# Substitutions at the interface of a nanobody designed against YbeY

The target was YbeY, an endoribonuclease from Tissierellia. Its binding site combined serine-rich strands with a helical segment and a neighbouring hydrophobic patch.

Target sequence: MKNNLDRKIRGNKTFYFDKFELSISTGTQFLCVDDLYSLKKVIEKTLRVVDFRYYTQISLSIVTPGEIRDLNNRFRGIDRVTDVLSFPLDMETGILGDVVICKKVCTRQAKLYGNSFQRELMYLTCHSILHLMGYDHMNKRDKRIMRDLEKKVMREI

Starting nanobody: EVQLAESGGGLVEPGGSLRLSCAASGRTSNIYRMGWGRQAPGKQRELVATINLLGLTNYVDSVKGRFTISRDNAKNTVYLQMNSLKPEDTAVYYCNATTRNRELRARSSWGQGTQVTVSS

Structure prediction before any mutation:
Amino acid sequence: MKNNLDRKIRGNKTFYFDKFELSISTGTQFLCVDDLYSLKKVIEKTLRVVDFRYYTQISLSIVTPGEIRDLNNRFRGIDRVTDVLSFPLDMETGILGDVVICKKVCTRQAKLYGNSFQRELMYLTCHSILHLMGYDHMNKRDKRIMRDLEKKVMREI
Amino acid sequence: EVQLAESGGGLVEPGGSLRLSCAASGRTSNIYRMGWGRQAPGKQRELVATINLLGLTNYVDSVKGRFTISRDNAKNTVYLQMNSLKPEDTAVYYCNATTRNRELRARSSWGQGTQVTVSS
């Protein structure tokens, strides 16, 4: 079966969509164009599910295990690799914030769970976007709310 | 605590260029995004350009293609190269840093500002 989306996204690029602008950094890695369309779908649906009505800018960076471990230690005090980190901006801007995803962990988790890379990428992005908007999972009530939103976004996507 | 010191403002003719600099000092390890805002008389301050610690940049539409933000990683310094300046770019330009405290909340720090005046 031939994949029609075989072009690769490398370096720093900005993509303009109807409801948001997405800036992607891949460092020395890459994403496929199919990954970009998956990101567009999940971001659009996440914004719709939470009724976010403003045009916004989102930054998404693909990083290595070493890079995300350094960020996790620096900003959370946890010296371990993780799958995703979220860096919100102050609420006064038209920029939602930064999504930082470790591609290697995303790939490993997709295989572990029996999901496509795109499905795992969409889940991590949804999770991070909700954090940028101020949702969290610090207690049982907030954790349940966040999981319910994630389920709504990921259903039939 | 983060301290931000801007420089590079001045008077310039329409179509001219300026380069702003901002040096960050203090607890700079908590910074994950730096940028520039501007405030014209009688208007609210707007963030016009930002750069994150991975080098990814964002701009508002009114400055795209004319302004370029960059970062010197070794010196905790960001620059704003402003080309093709217009009278509507006249404002006080403020350096901005976004930090995250241990409670995982974003906080903005702003510099003192540097005046940019674009006039014939």
């Amino acid at each position: 079966m031939k994949n029609n989306l075989d072009r690769k996204i490398r370096g720093n690029k900005t993509f303009y969509f109807d409801k948001f602008e997405l800036s992607i950094s891949t460092g020395t890695q890459f994403l496929c164009v199919d990954d970009l369309y998956s990101l567009k779908k999940v971001i659009e649906k996440t914004l719709r599910v939470v009724d976010f009505r403003y045009y916004t800018q989102i930054s998404l960076s693909i990083v290595t295990p070493g890079e995300i471990r350094d960020l996790n230690n620096r900003f959370r005090g946890i010296d371990r690799v993780t799958d995703v980190l979220s860096f919100p901006l102050d609420m006064e801007t038209g920029i939602l914030g930064d999504v930082v995803i470790c591609k290697k962990v995303c790939t490993r988790q997709a295989k572990l769970y029996g999901n496509s890379f795109q499905r795992e990428l969409m889940y991590l992005t949804c999770h991070s976007i909700l954090h940028l908007m101020g949702y969290d999972h610090m207690n049982k009530r907030d954790k349940r709310i966040m999981r319910d939103l994630e389920k709504k976004v990921m259903r039939e996507i | 605590e983060v301290q931000l010191a801007e420089s590079g403002g001045g008077l310039v003719e329409p179509g001219g260029s300026l380069r702003l600099s901002c040096a960050a000092s203090g607890r700079t390890s908590n910074i994950y995004r730096m940028g520039w805002g501007r405030q014209a008389p009688g208007k609210q301050r707007e963030l016009v350009a930002t750069i994150n610690l991975l080098g990814l940049t964002n701009y508002v539409d009114s400055v795209k293609g004319r302004f370029t933000i960059s970062r010197d990683n070794a010196k905790n310094t960001v620059y704003l190269q402003m080309n093709s300046l217009k009278p509507e770019d006249t404002a006080v330009y403020y350096c901005n840093a976004t930090t995250r405290n241990r409670e995982l909340r974003a906080r903005s720090s702003w510099g003192q500002g540097t005046q940019v005046t674009v006039s014939s």

Residues are numbered sequentially along each chain, not by an antibody scheme. Initially, the binder's CDR2 lay across the strands, CDR1 reached the helical segment at target Arg74 and Phe75, and CDR3 met the stretch around target Pro88 and Leu89. All structures and binding effects came from calculation rather than experiment. Each candidate was compared with its parent sequence, the best design up to that point.

## 1. N30G and T98V

With N30G and T98V, predicted binding improved relative to the parent sequence. In CDR1, Gly30 only grazed target Phe75, as asparagine had. In CDR3, Val98 kept threonine's contact with target Leu89. Replacing a hydroxyl with a methyl may suit that nonpolar neighbour, but neither substitution was tested alone. Both were carried forward.

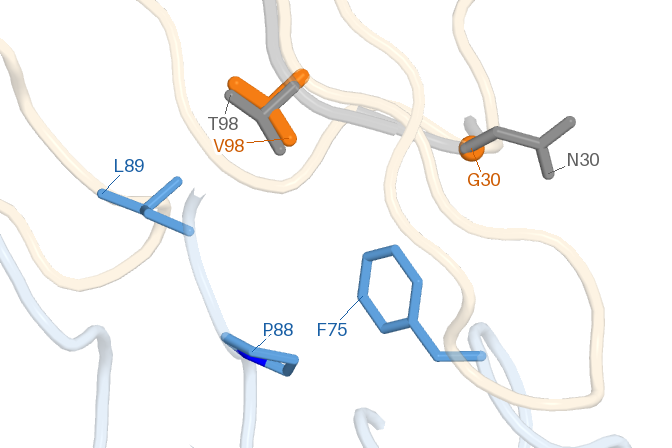
T98V and N30G, with old side chains in gray, new ones in orange, and target Phe75, Pro88 and Leu89 in blue. These views use one predicted model apiece and draw its polar contacts as dashes; the discussion ignores those that don't recur across predictions.

## 2. L56D and L104P

According to the prediction, L56D and L104P made the binder far worse at holding the target. Leu56 in CDR2 had rested against target Asn12, Ser23, Ile24, Ser25 and Ser59, whereas aspartate hydrogen-bonded to Ser25 and Ser61. In CDR3, Pro104 gave up leucine's packing against target Phe75 and Arg76. The new bonds may not have repaid the lost packing and the cost of burying a charge.

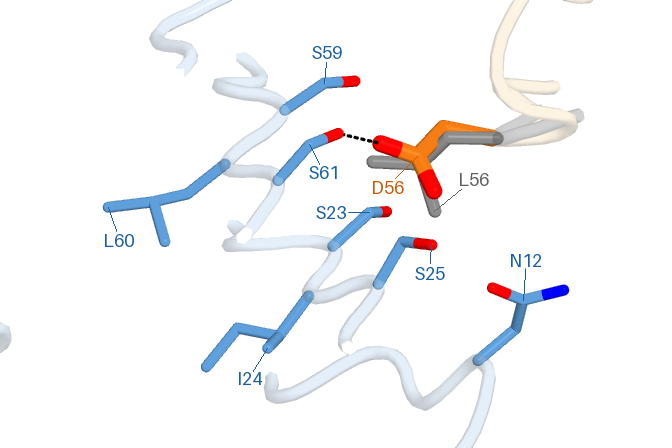
L56D beside target Ser23, Ser25, Ser59 and Ser61.

## 3. G30D and L56R

Introduced together, G30D and L56R gave a severely compromised predicted affinity. The complex could not be modelled reliably, leaving the new contacts unknown. A long, charged arginine may fit poorly where Leu56 met the strands, although the aspartate replacing Gly30 near target Phe75 could also have contributed.

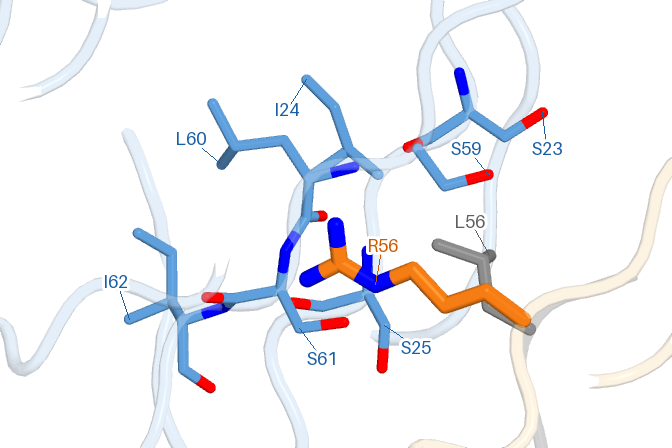
L56R superimposed on the parent's pose, near target Ser23, Ser25, Ser59 and Ser61.

## 4. Y32V and N58L

The candidate carrying Y32V and N58L was modelled as a much poorer binder. Val32 in CDR1 still touched target Phe75 and Phe87 but lacked tyrosine's hydrogen bond to the Pro88 backbone. Leu58 in CDR2 lay against target Gln57 and Ile95 without asparagine's bonds to Gln57 and Ser59. Losing these polar interactions probably mattered, though each substitution's share was unresolved.

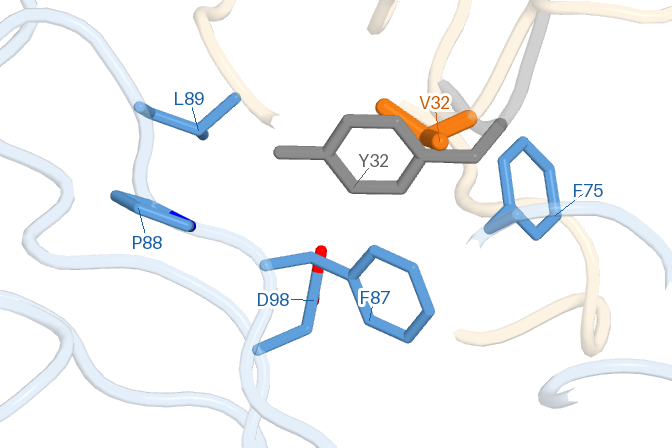
Y32V with target Phe75, Phe87 and Pro88.

## 5. I31L and R100G

For I31L with R100G, computed binding weakened relative to the parent sequence. Binder residue 31 remained marginal to the interface. Arg100 in CDR3 had lain against target Phe75, Phe87 and Pro88, whereas glycine made no lasting contact. Uncovering this patch seemed the likelier cause, despite gains elsewhere, including a hydrogen bond from binder Ser108 to target Asp90.

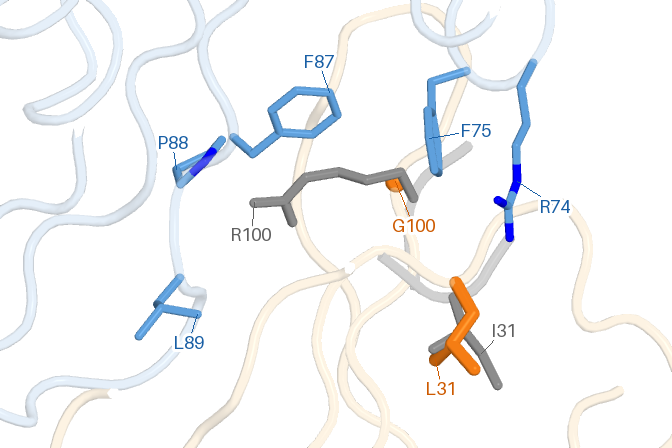
R100G and I31L with target Arg74, Phe75, Phe87 and Pro88.

## 6. I31V

I31V was predicted to leave the binder about as good at holding the target. Ile31 had only brushed target Phe75. Val31 and binder Thr28 both gained backbone hydrogen bonds to target Arg74, but these brought no evident benefit, and the parent sequence was kept.

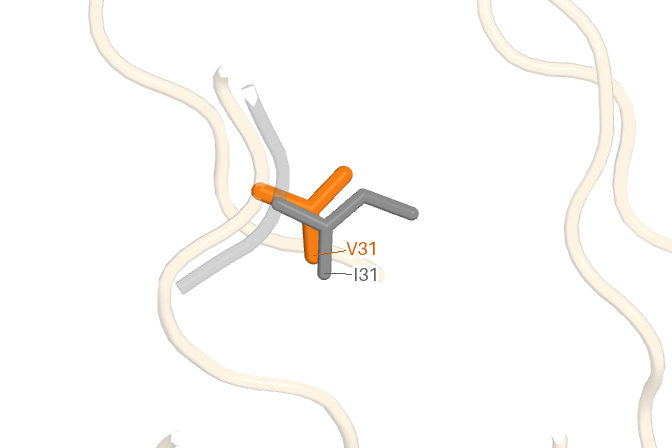
I31V, with no target residue near enough to be drawn.

## 7. L56F

Introduced alone, L56F sharply reduced the expected affinity. Phenylalanine met the same target residues as leucine, so the contacts did not explain the loss. A larger, rigid ring may simply have fitted the strand surface less well.

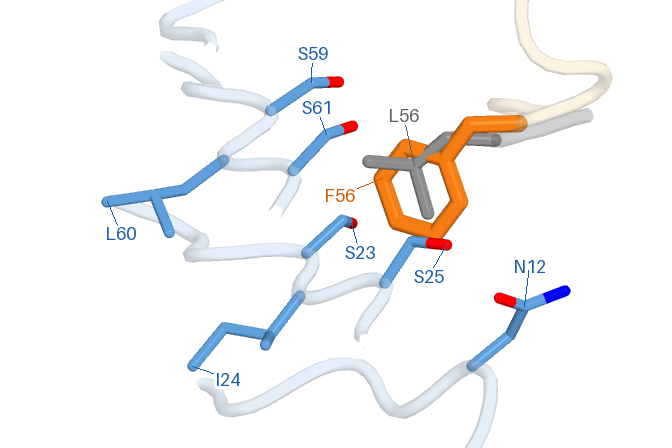
L56F against target Asn12, Ser23, Ile24, Ser25 and Ser59.

## 8. N52W

Candidate N52W behaved in the calculation as a severely compromised binder. Asn52 in CDR2 had both touched and hydrogen-bonded to target Asp98. No trustworthy binding arrangement emerged with tryptophan, whose bulk plausibly exceeded the room at this polar site.

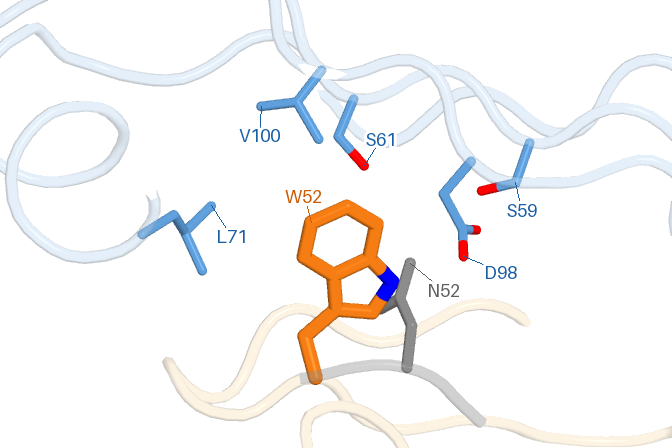
N52W with target Ser59, Ser61, Leu71, Asp98 and Val100.

## 9. L104G

With L104G, predicted binding was essentially unchanged. Glycine lost leucine's packing against target Phe75 and Arg76, while binder Tyr32 and Ala106 gained contacts with target Pro88 and Leu89, respectively. Either these compensated or the leucine contributed little. The substitution was not retained.

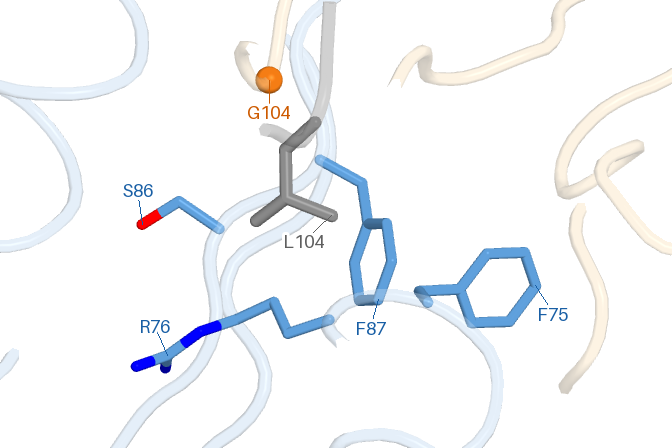
L104G near target Phe75, Arg76, Ser86 and Phe87.

## 10. N52Y

According to the prediction, N52Y left the binder far less able to hold the target. As with tryptophan, the binder could not be placed with confidence. Tyrosine can donate a hydrogen bond, but was probably too long to reproduce asparagine's bond to target Asp98.

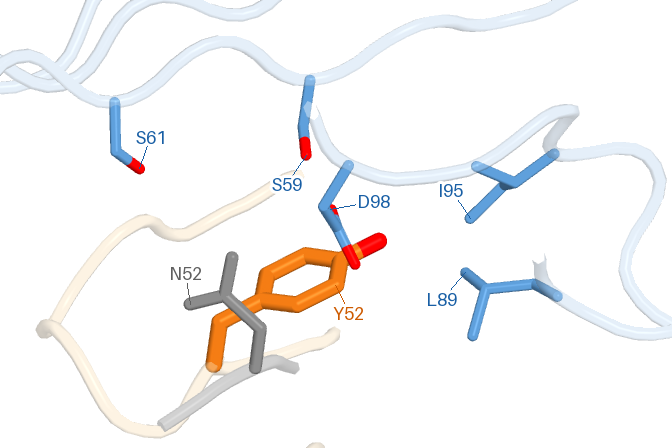
N52Y with target Ser59, Ser61, Leu89, Ile95 and Asp98.

## 11. N52H

Placed in the binder, N52H gave a greatly diminished computed affinity. Histidine still touched target Asp98 but hydrogen-bonded to Ser61 instead. Alongside the larger rings, this suggested that the position depended on asparagine's compact shape, its bond to Asp98, or both.

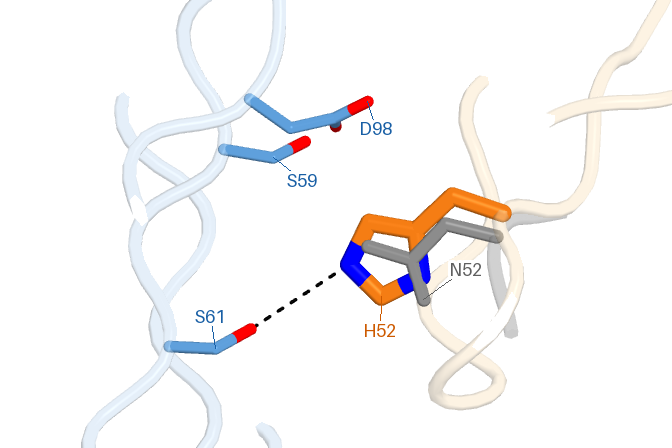
N52H beside target Ser59, Ser61 and Asp98.

## 12. L56V and L104P

The candidate combining L56V and L104P behaved as a weaker binder in the model. Val56 reached only target Ser23 and Ser59, binder Asn58 lost its bond to Ser59, and Pro104 merely skimmed target Pro88. Since glycine was tolerated at 104, the shorter valine was the likelier cause, though proline could have altered the loop. The loss was milder than in candidate 2, which shared L104P, suggesting that valine suited position 56 better than aspartate.

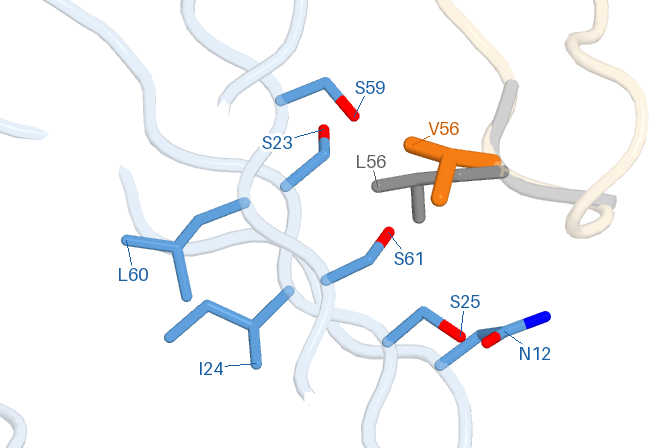
L56V with target Asn12, Ser23, Ile24, Ser25 and Ser59.

## 13. R100Y

For R100Y, modelled binding improved relative to the parent sequence. Tyrosine gave up arginine's contact with target Phe75, kept those with Phe87 and Pro88, and hydrogen-bonded to the Pro88 backbone. Binder Tyr32 lost its own bond to that backbone and gained contact with target Asp98. An uncharged ring with a polar tip plausibly matched both the hydrophobic patch and its accessible backbone. R100Y joined the parent sequence.

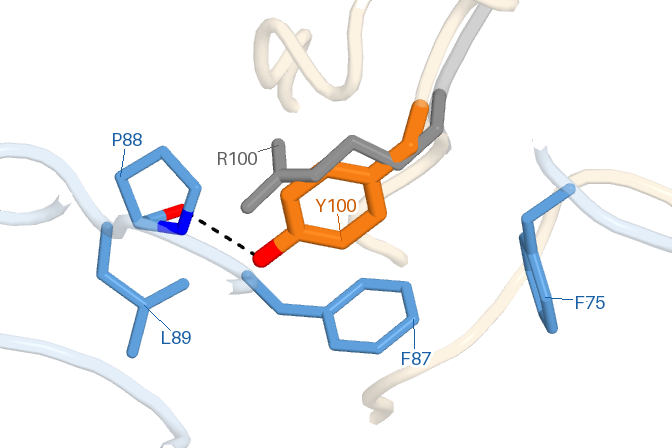
R100Y with target Phe75, Phe87, Pro88 and Leu89.

## 14. L54K

L54K was predicted to make the binder neither appreciably better nor worse at holding the target. Leu54 in CDR2 had scarcely reached target Ser61 and Val63. Lysine lay against Ser61 and formed a salt bridge with target Glu67 and a backbone hydrogen bond with Asn12. Losses nearby, including the bonds from binder Asn58 to target Ser59 and binder Tyr59 to target Gln57, may have cancelled these gains. Leucine was kept.

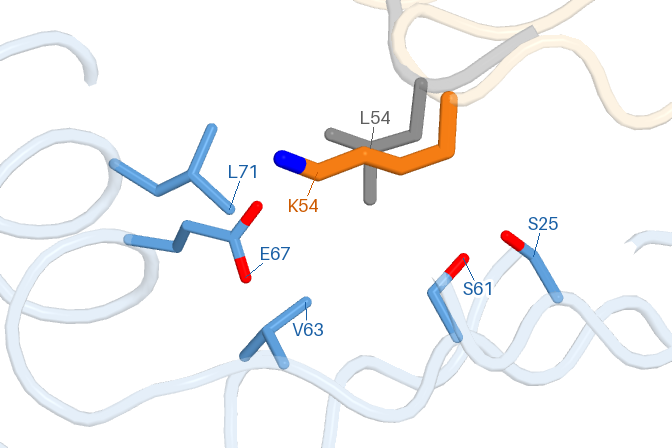
L54K near target Ser61, Val63 and Glu67.

## 15. R102A

On introducing R102A, the expected affinity was roughly conserved. Alanine preserved this CDR3 position's contact with target Arg76, implying that the long, charged side chain added little. The parent sequence stood.

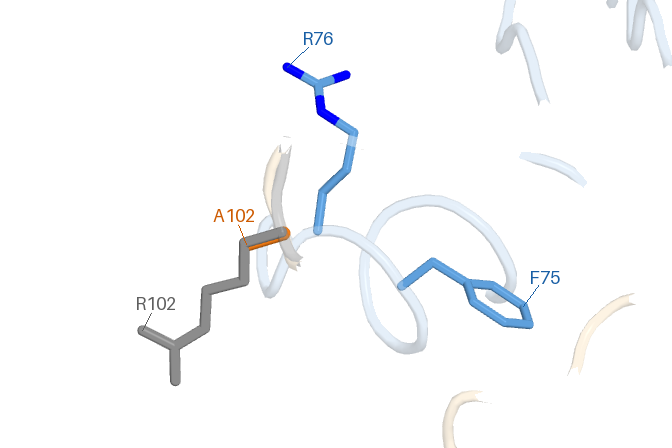
R102A beside target Phe75 and Arg76.

## The resulting design and the target's preferences

Candidate 13, carrying N30G, T98V and R100Y, was the best overall and was predicted to bind far better than the starting nanobody.

Final sequence: EVQLAESGGGLVEPGGSLRLSCAASGRTSGIYRMGWGRQAPGKQRELVATINLLGLTNYVDSVKGRFTISRDNAKNTVYLQMNSLKPEDTAVYYCNAVTYNRELRARSSWGQGTQVTVSS

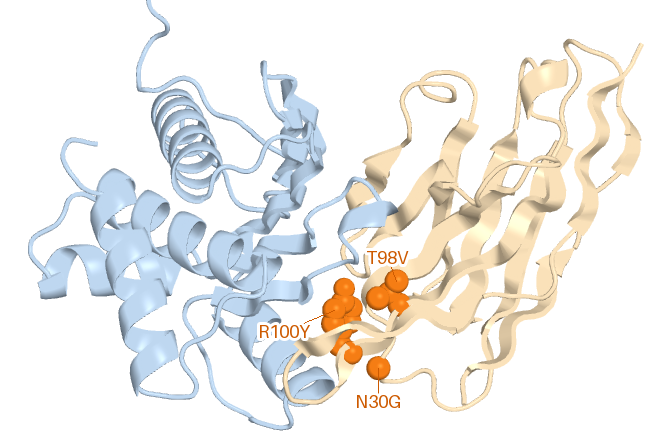
The final complex, with the target in pale blue, the binder in pale orange, and side chains differing from the start as orange spheres.

On the strands, the predictions favored closely fitted CDR2 side chains: a compact asparagine at 52 bonded to target Asp98, and a medium-sized aliphatic leucine at 56. On the hydrophobic patch, they favored tyrosine at 100 against target Phe87 and Pro88, and valine at 98 against Leu89, the latter tested only alongside Gly30. Keeping binder Tyr32 and Asn58 was likewise supported only as a pair. Salt bridges from binder Arg33 and Lys64 to target Asp98 and Glu21, respectively, persisted but were never probed.

Binder positions 31, 54, 102 and 104 each tolerated a substitution without predicted gain, even where new polar bonds appeared. The changes to avoid were aromatic rings at 52 or 56 and, on the less direct evidence of paired substitutions, a charged or shorter residue at 56 and removal of the side chain at 100.